Mutating a minibinder against a plant stress-response A/B barrel protein

Our target was a stress-response A/B barrel domain-containing protein from land plants, or possibly a single domain of that protein.

The target sequence: MAQENPKSVLKHVLLARFKPEISEEEVASLIAGYEALPQSIEAMKGFEWGTDVSVENLHQDFTHVFTSTFESPEGRDAYLVHPAHTAYANKLLPALDKVIVLDFHPKVVCHRS

The starting design, a helical minibinder of 77 residues: SEEELREVAEDVREFLKRKGIELSPKDEKRFTIMMKAIFVGGLNIEFYREMLGERWPFFDEFVEYYKEQKKKREAAQ

Here is the predicted structure of the unmutated complex.
């Protein structure tokens, strides 16, 4: 069956690889900063992250995935211009060798049951 | 602030008009949101300068235009 309202949210995905000179402690600190943004930015309705565990060798050296959920493009726009976000981005981006950002509206195909 | 966000959007539209630059609505939105993030949100312009200059050749001209308009608005206060 086709999806409903929750499938109209906007996902903001950031794939990252930290520079080799960034310590494990600094990486953990940067991640904690990302985790804290939803407390300051009402538009961030969801946040999750993880490290790559793929086995097909198609990761292209990206190591971390960060996913934020917004209820609308307007919420994502508000996030992008929010001072807490830009202050954080000013710390995160210089620590990265590689970054990819993709925004999308999930399309959900019914599952079998 | 919302006032500053509107000012950036207005400056983008007027700049493009004066330069005869036509962007799709989607591209105008993309450029405008980046300018808002930089000039209102405080995003560090230096991290994006090369990418913005390659993507939008008028980027440096817009930055100078915006700074001049901001000075005019501040002097009027």

The site lay mostly on helices of the target. It ran from the charged pair Arg76 and Asp77, across the hydrophobic Leu80 and Val81, past His85, Thr86, Ala89 and Asn90, to a second hydrophobic patch around Leu93 and Pro94. The binder faced it mainly with its second helix, the following loop and its third helix.

All the structures here were predicted, and every change in binding was a computer model's judgement of them, with nothing measured. Each candidate was compared with the template, meaning the best design up to that point.

1. Mutating alanine 37 to leucine, in the binder's second helix, made the modelled interface deteriorate sharply. Ala37 had only grazed the target's Leu80, Val81 and Thr86. The leucine packed against Leu80, but the whole binder shifted. Its Phe47 gained the target's Leu93 and lost Asn90, while its Lys29 lost a salt bridge to Asp77 and its Ile33 came off that same aspartate. The branched side chain probably could not fit without displacing its neighbours.

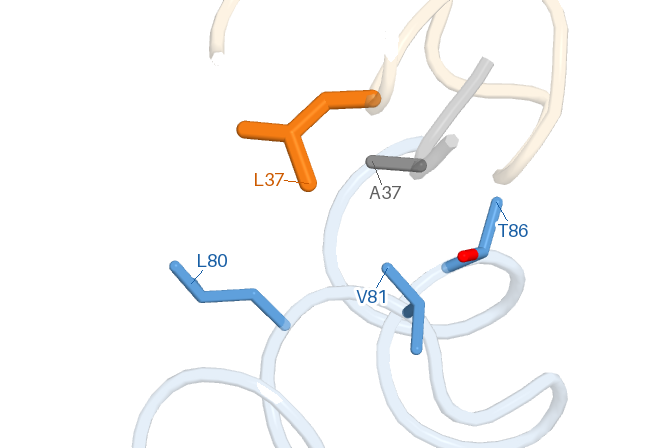
Alanine 37 to leucine beside Leu80, Val81 and Thr86, with the old side chain in gray, the new one in orange and target residues in blue. In every panel, a dashed line is a polar contact in that particular model; only those that persist from model to model count as bonds in the text.

2. With leucine 43 changed to tyrosine, in the binder's loop, the candidate was expected to be a weaker binder. Leu43 had rested on the target's Thr86. Tyrosine kept that contact, reached Ala89, and both packed against and hydrogen-bonded to His85. These extra contacts did not explain the setback, though a rigid, partly polar ring may have suited the spot poorly.

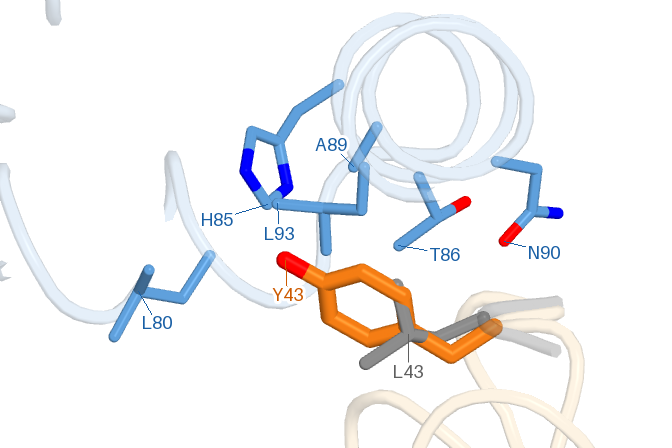
Leucine 43 to tyrosine, with the target's His85, Thr86, Ala89 and nearby residues.

3. Leucine 43 to lysine was expected to hurt badly. Where leucine had packed on the target's Thr86, lysine left the complex without a reliable predicted arrangement. One plausible reason was the cost of drawing a charged group out of water with no acidic partner close by.

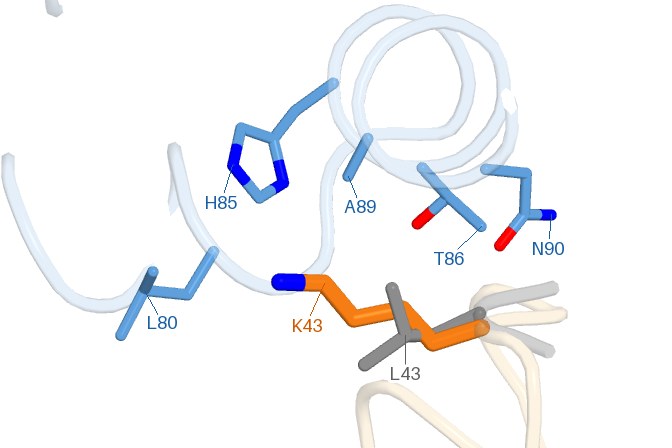
Leucine 43 to lysine, near the target's Leu80, His85, Thr86, Ala89 and Asn90.

4. The candidate carrying isoleucine 33 to tyrosine, in the second helix, was predicted to bind much more weakly. Ile33 had lain across the target's Asp77, Leu80 and Val81. Tyrosine touched Asp77 and hydrogen-bonded to it, but gave up both hydrophobic partners. The binder's Lys29 also lost its salt bridge, and its Phe47 left Asn90. A single new hydrogen bond was apparently a poor exchange for all that.

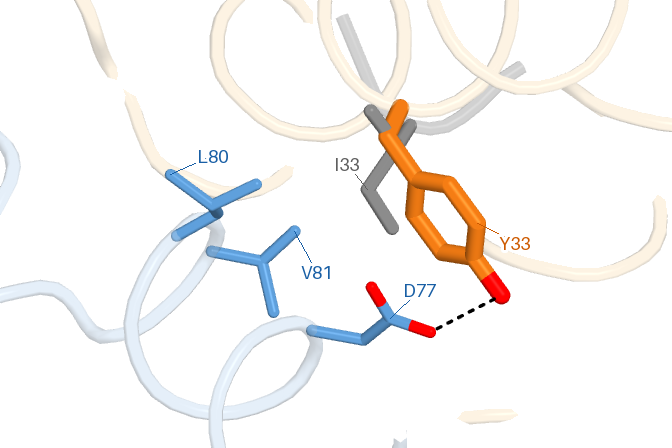
Isoleucine 33 to tyrosine, facing the target's Asp77, Leu80 and Val81.

5. Leucine 43 to methionine left the modelled interface essentially unchanged. Methionine held on to the target's Thr86 and added Ala89, while the binder's Tyr48 slipped off Leu93. The gain and loss may have cancelled, and another nonpolar, non-aromatic side chain seemed acceptable here. The starting design remained the template.

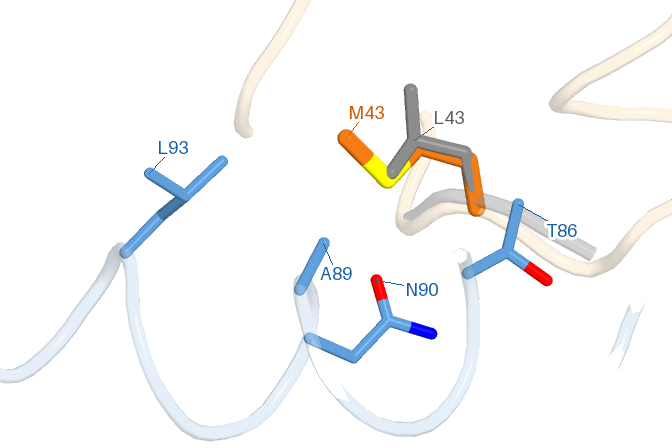
Leucine 43 to methionine, alongside the target's Thr86, Ala89, Asn90 and Leu93.

6. When glycine 41, at the end of the second helix, was mutated to serine, the modelled interface improved. Glycine had offered only a backbone hydrogen bond to the target's Thr86. Serine kept it, packed against Val81 and Thr86, and made a further hydrogen bond to the backbone of Val81. Its short hydroxyl-bearing side chain seemed to fill a small gap while satisfying a polar group. This candidate became the template.

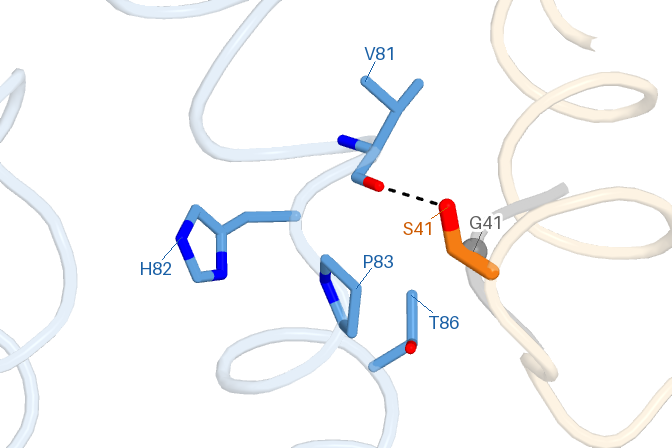
Glycine 41 to serine, with the target's Val81, His82, Pro83 and Thr86.

7. Asparagine 44 to leucine, in the loop, was expected to hurt. Asn44 had hydrogen-bonded through its backbone to the target's Asn90, and leucine preserved that bond while adding packing on the same residue. Nothing in those contacts accounted for the decline. Asparagine often stabilises turns and helix starts, so the cost may have lain within the binder.

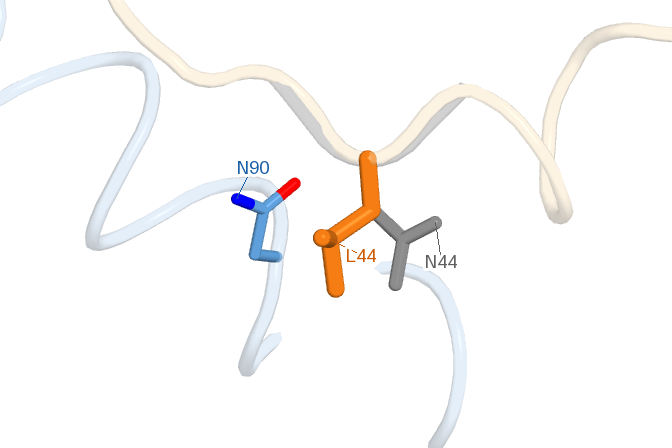
Asparagine 44 to leucine, next to the target's Asn90.

8. Changing leucine 43 to histidine gave a candidate expected to be a far weaker binder. In place of leucine's packing on the target's Thr86, there was no dependable model of how the proteins met. Taken with lysine and tyrosine, this suggested that the position disliked polar groups, charged or otherwise.

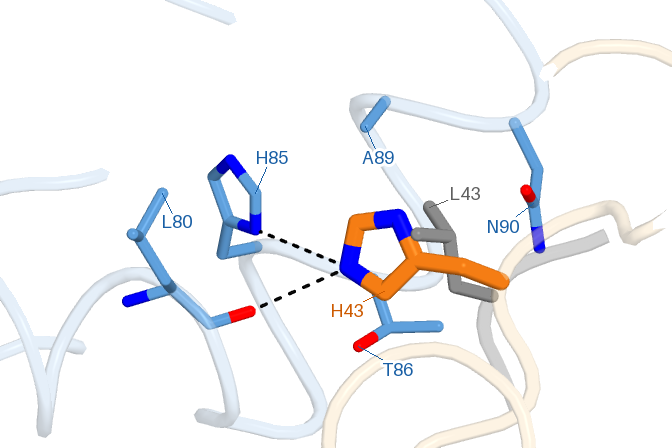
Leucine 43 to histidine, near the target's Leu80, His85, Thr86, Ala89 and Asn90.

9. With lysine 36 to tyrosine, in the second helix, the modelled interface deteriorated greatly. In this template Lys36 packed against the target's Val81, and tyrosine did the same. The binder's Lys29 moved away from the target's Arg76, which should, if anything, have eased a repulsion between like charges. The contacts therefore left the result unexplained.

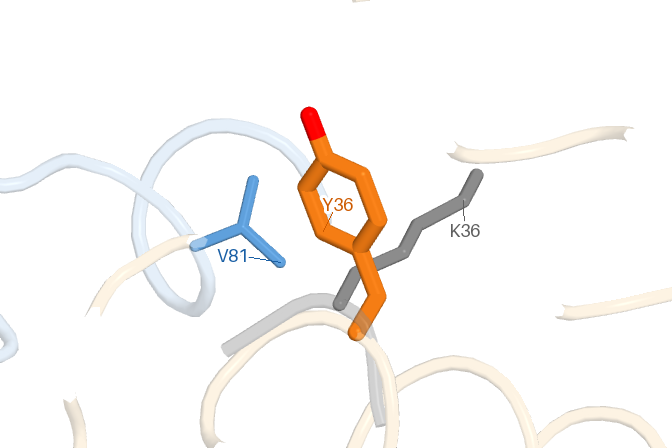
Lysine 36 to tyrosine, against the target's Val81.

10. Serine 41 to tryptophan was predicted to make the design bind far more weakly. Serine had nestled against the target's Val81 and Thr86, hydrogen-bonding with both, whereas the tryptophan candidate could not be placed on the target with any certainty. The large double ring most likely had no room there.

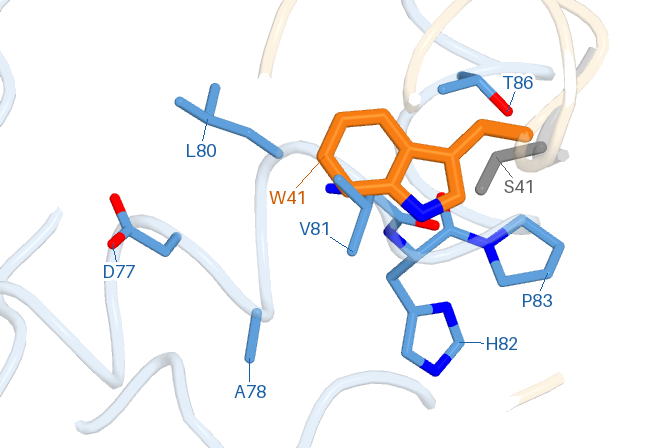
Serine 41 to tryptophan, laid onto the earlier design's pose, among target residues including Leu80, Val81, His82, Pro83 and Thr86.

11. The mutation of serine 41 to proline was expected to hurt severely. Proline packed on the target's Val81, Pro83 and Thr86, but both of serine's hydrogen bonds disappeared. The binder's Lys36 also left Val81, and its Lys29 drew away from Arg76. Proline has neither a hydroxyl nor a backbone amide hydrogen, and it may have distorted the end of the helix as well.

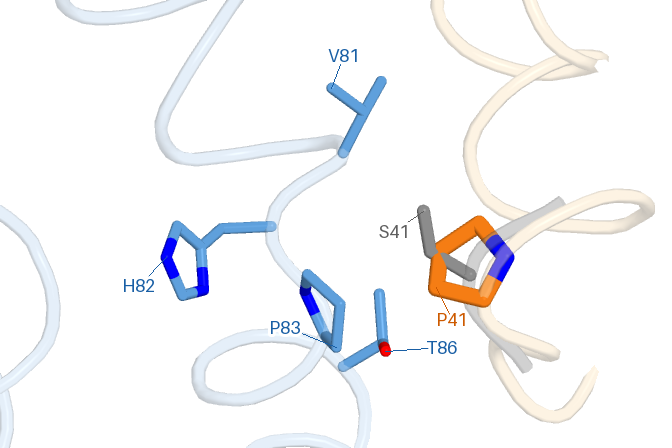
Serine 41 to proline, with the target's Val81, His82, Pro83 and Thr86.

12. After lysine 36 was changed to valine, the candidate was predicted to bind more weakly. Both side chains packed on the target's Val81, so again the contacts gave no answer. Lysine's flexible chain can lie on a hydrophobic residue while its charge stays in water, something neither valine nor tyrosine could offer.

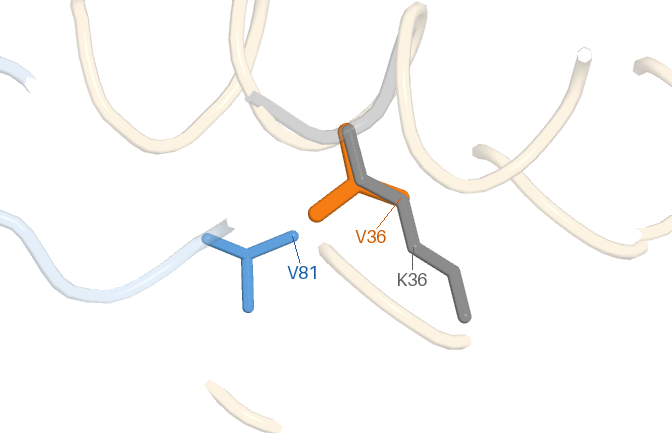
Lysine 36 to valine, beside the target's Val81.

13. Isoleucine 33 to phenylalanine produced a design expected to be a much weaker binder. Isoleucine's contacts with the target's Asp77, Leu80 and Val81 gave way to a complex too uncertain to interpret. Since tyrosine had also done badly, the likely trouble was the bulk and shape of an aromatic ring, with or without a hydroxyl.

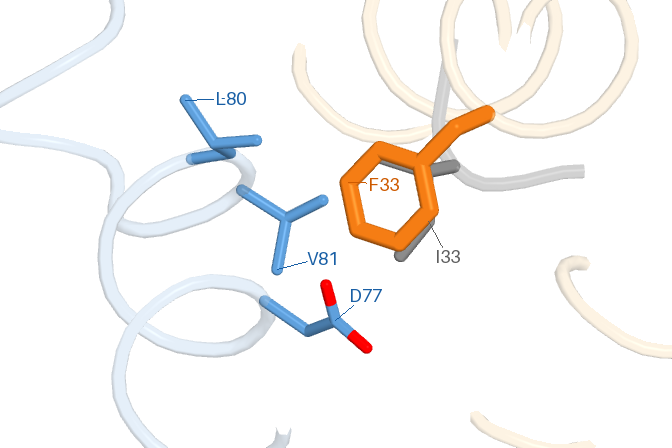
Isoleucine 33 to phenylalanine, facing the target's Asp77, Leu80 and Val81.

14. Leucine 43 to tyrosine, now made in the template containing Ser41, caused the modelled interface to deteriorate steeply. The ring extended from leucine's partner, the target's Thr86, to Ala89 and Leu93. This time it made no hydrogen bond to His85, and the binder's Lys36 lost Val81. In both backgrounds, tyrosine had touched more of the target than leucine and still fared worse.

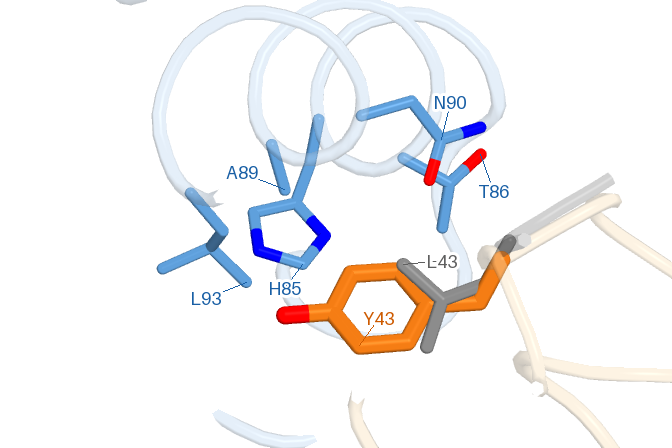
Leucine 43 to tyrosine, with the target's His85, Thr86, Ala89, Asn90 and Leu93.

15. For phenylalanine 47 to lysine, in the third helix, the prediction was a weaker binder. In this template Phe47 lay against the target's Leu93. Lysine abandoned that packing and hydrogen-bonded to the backbone of the target's Leu96 instead. A polar bond that had to compete with water probably could not repay the lost hydrophobic contact.

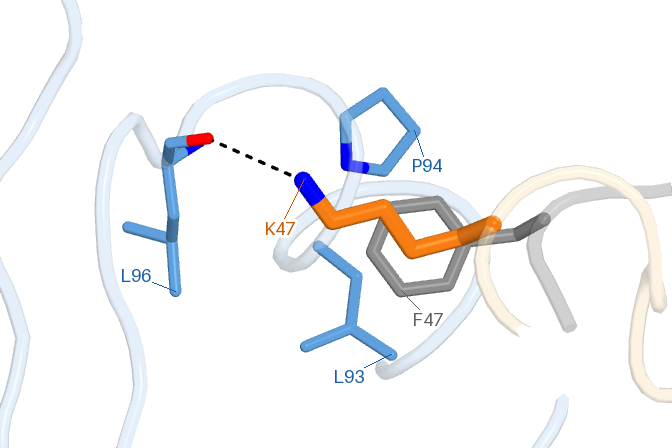
Phenylalanine 47 to lysine, near the target's Leu93, Pro94 and Leu96.

16. Mutating serine 41 to tyrosine was expected to hurt a great deal. Serine's close fit against the target's Val81 and Thr86 was replaced by no trustworthy binding geometry at all. As with tryptophan, crowding was the likely cause, and a hydroxyl at the far end of a ring seemed no substitute for one near the backbone.

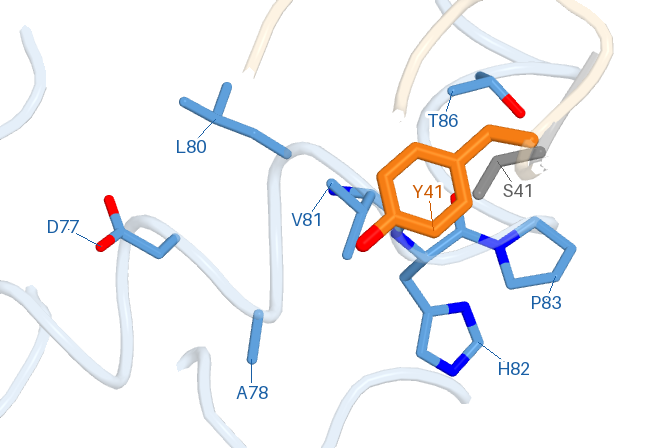
Serine 41 to tyrosine, laid onto the earlier design's pose, among target residues including Leu80, Val81, His82, Pro83 and Thr86.

17. With alanine 37 mutated to methionine, the candidate was predicted to bind more tightly. Alanine had only brushed the target's Leu80, Val81 and Thr86, whereas methionine packed properly against Leu80 and Thr86. Its unbranched, flexible chain could presumably thread into the space without pushing the binder aside. This candidate, carrying both Ser41 and Met37, became the template.

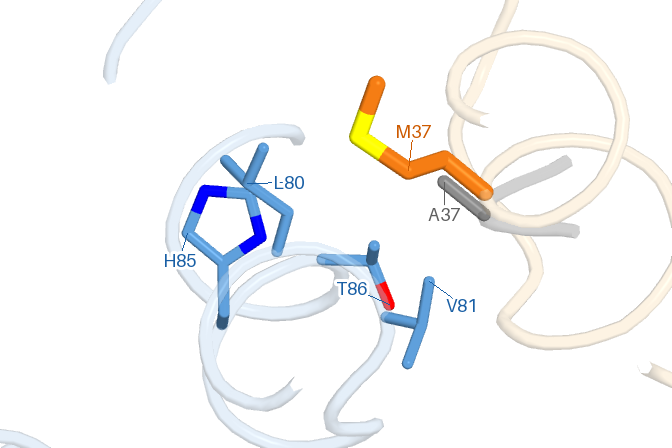
Alanine 37 to methionine, with the target's Leu80, Val81, His85 and Thr86.

18. Methionine 37 to leucine was expected to give a far weaker binder. Leucine kept the target's Leu80 but lost Thr86. The binder's Leu5 came off Val81, and once again its Lys29 and Ile33 both parted from Asp77. Because leucine and methionine are similar in size and both hydrophobic, the difference pointed to shape.

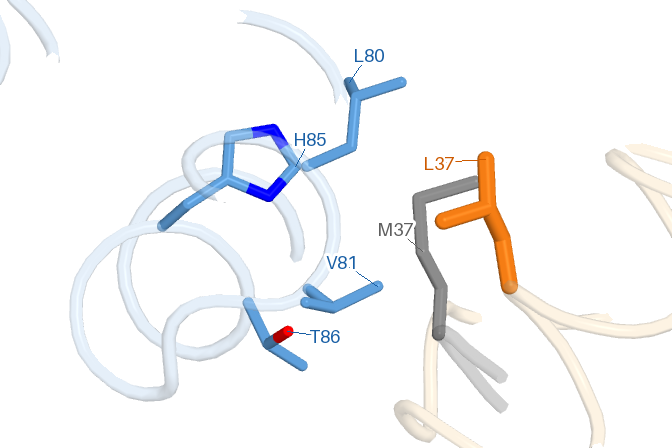
Methionine 37 to leucine, with the target's Leu80, Val81, His85 and Thr86.

The best design overall was candidate 17, which combined glycine 41 to serine with alanine 37 to methionine. Its interface was modelled with confidence, and it was predicted to bind far more tightly than the starting design.

The final sequence: SEEELREVAEDVREFLKRKGIELSPKDEKRFTIMMKMIFVSGLNIEFYREMLGERWPFFDEFVEYYKEQKKKREAAQ

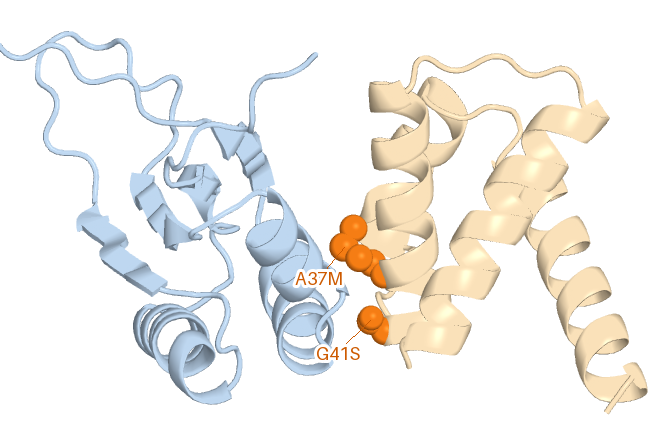
The whole final complex, with the target in pale blue, the binder in pale orange, and the side chains that differ from the start, Met37 and Ser41, as orange spheres.

So what did this target want? At the centre of the site, the predictions favoured a flexible, unbranched hydrophobic side chain at binder position 37, reaching the target's Leu80 and Thr86, and a small hydrogen-bonding one at position 41, against Val81 and Thr86. Toward the charged end, they favoured keeping the binder's aliphatic Ile33 on Asp77 and its Lys36 on Val81. The best design also retained Leu5 on Val81 and the salt bridge from Lys29 to Asp77.

In the binder's loop, the predictions favoured leucine or methionine at position 43, over the target's Thr86, and asparagine at position 44, whose backbone joined that of Gly42 in bonding to Asn90. At the far end, they favoured the hydrophobic ring of the binder's Phe47 on the target's Leu93 and Val99, with Tyr48 also covering Leu93.

The things to avoid in the binder were aromatic rings at positions 33, 36, 41 and 43, leucine at 37 or 44, valine at 36, proline at 41, and lysine at 43 or 47. Extra contacts alone did not predict tighter binding. The modelled gains came from side chains that filled a small space and left the neighbouring interactions largely in place.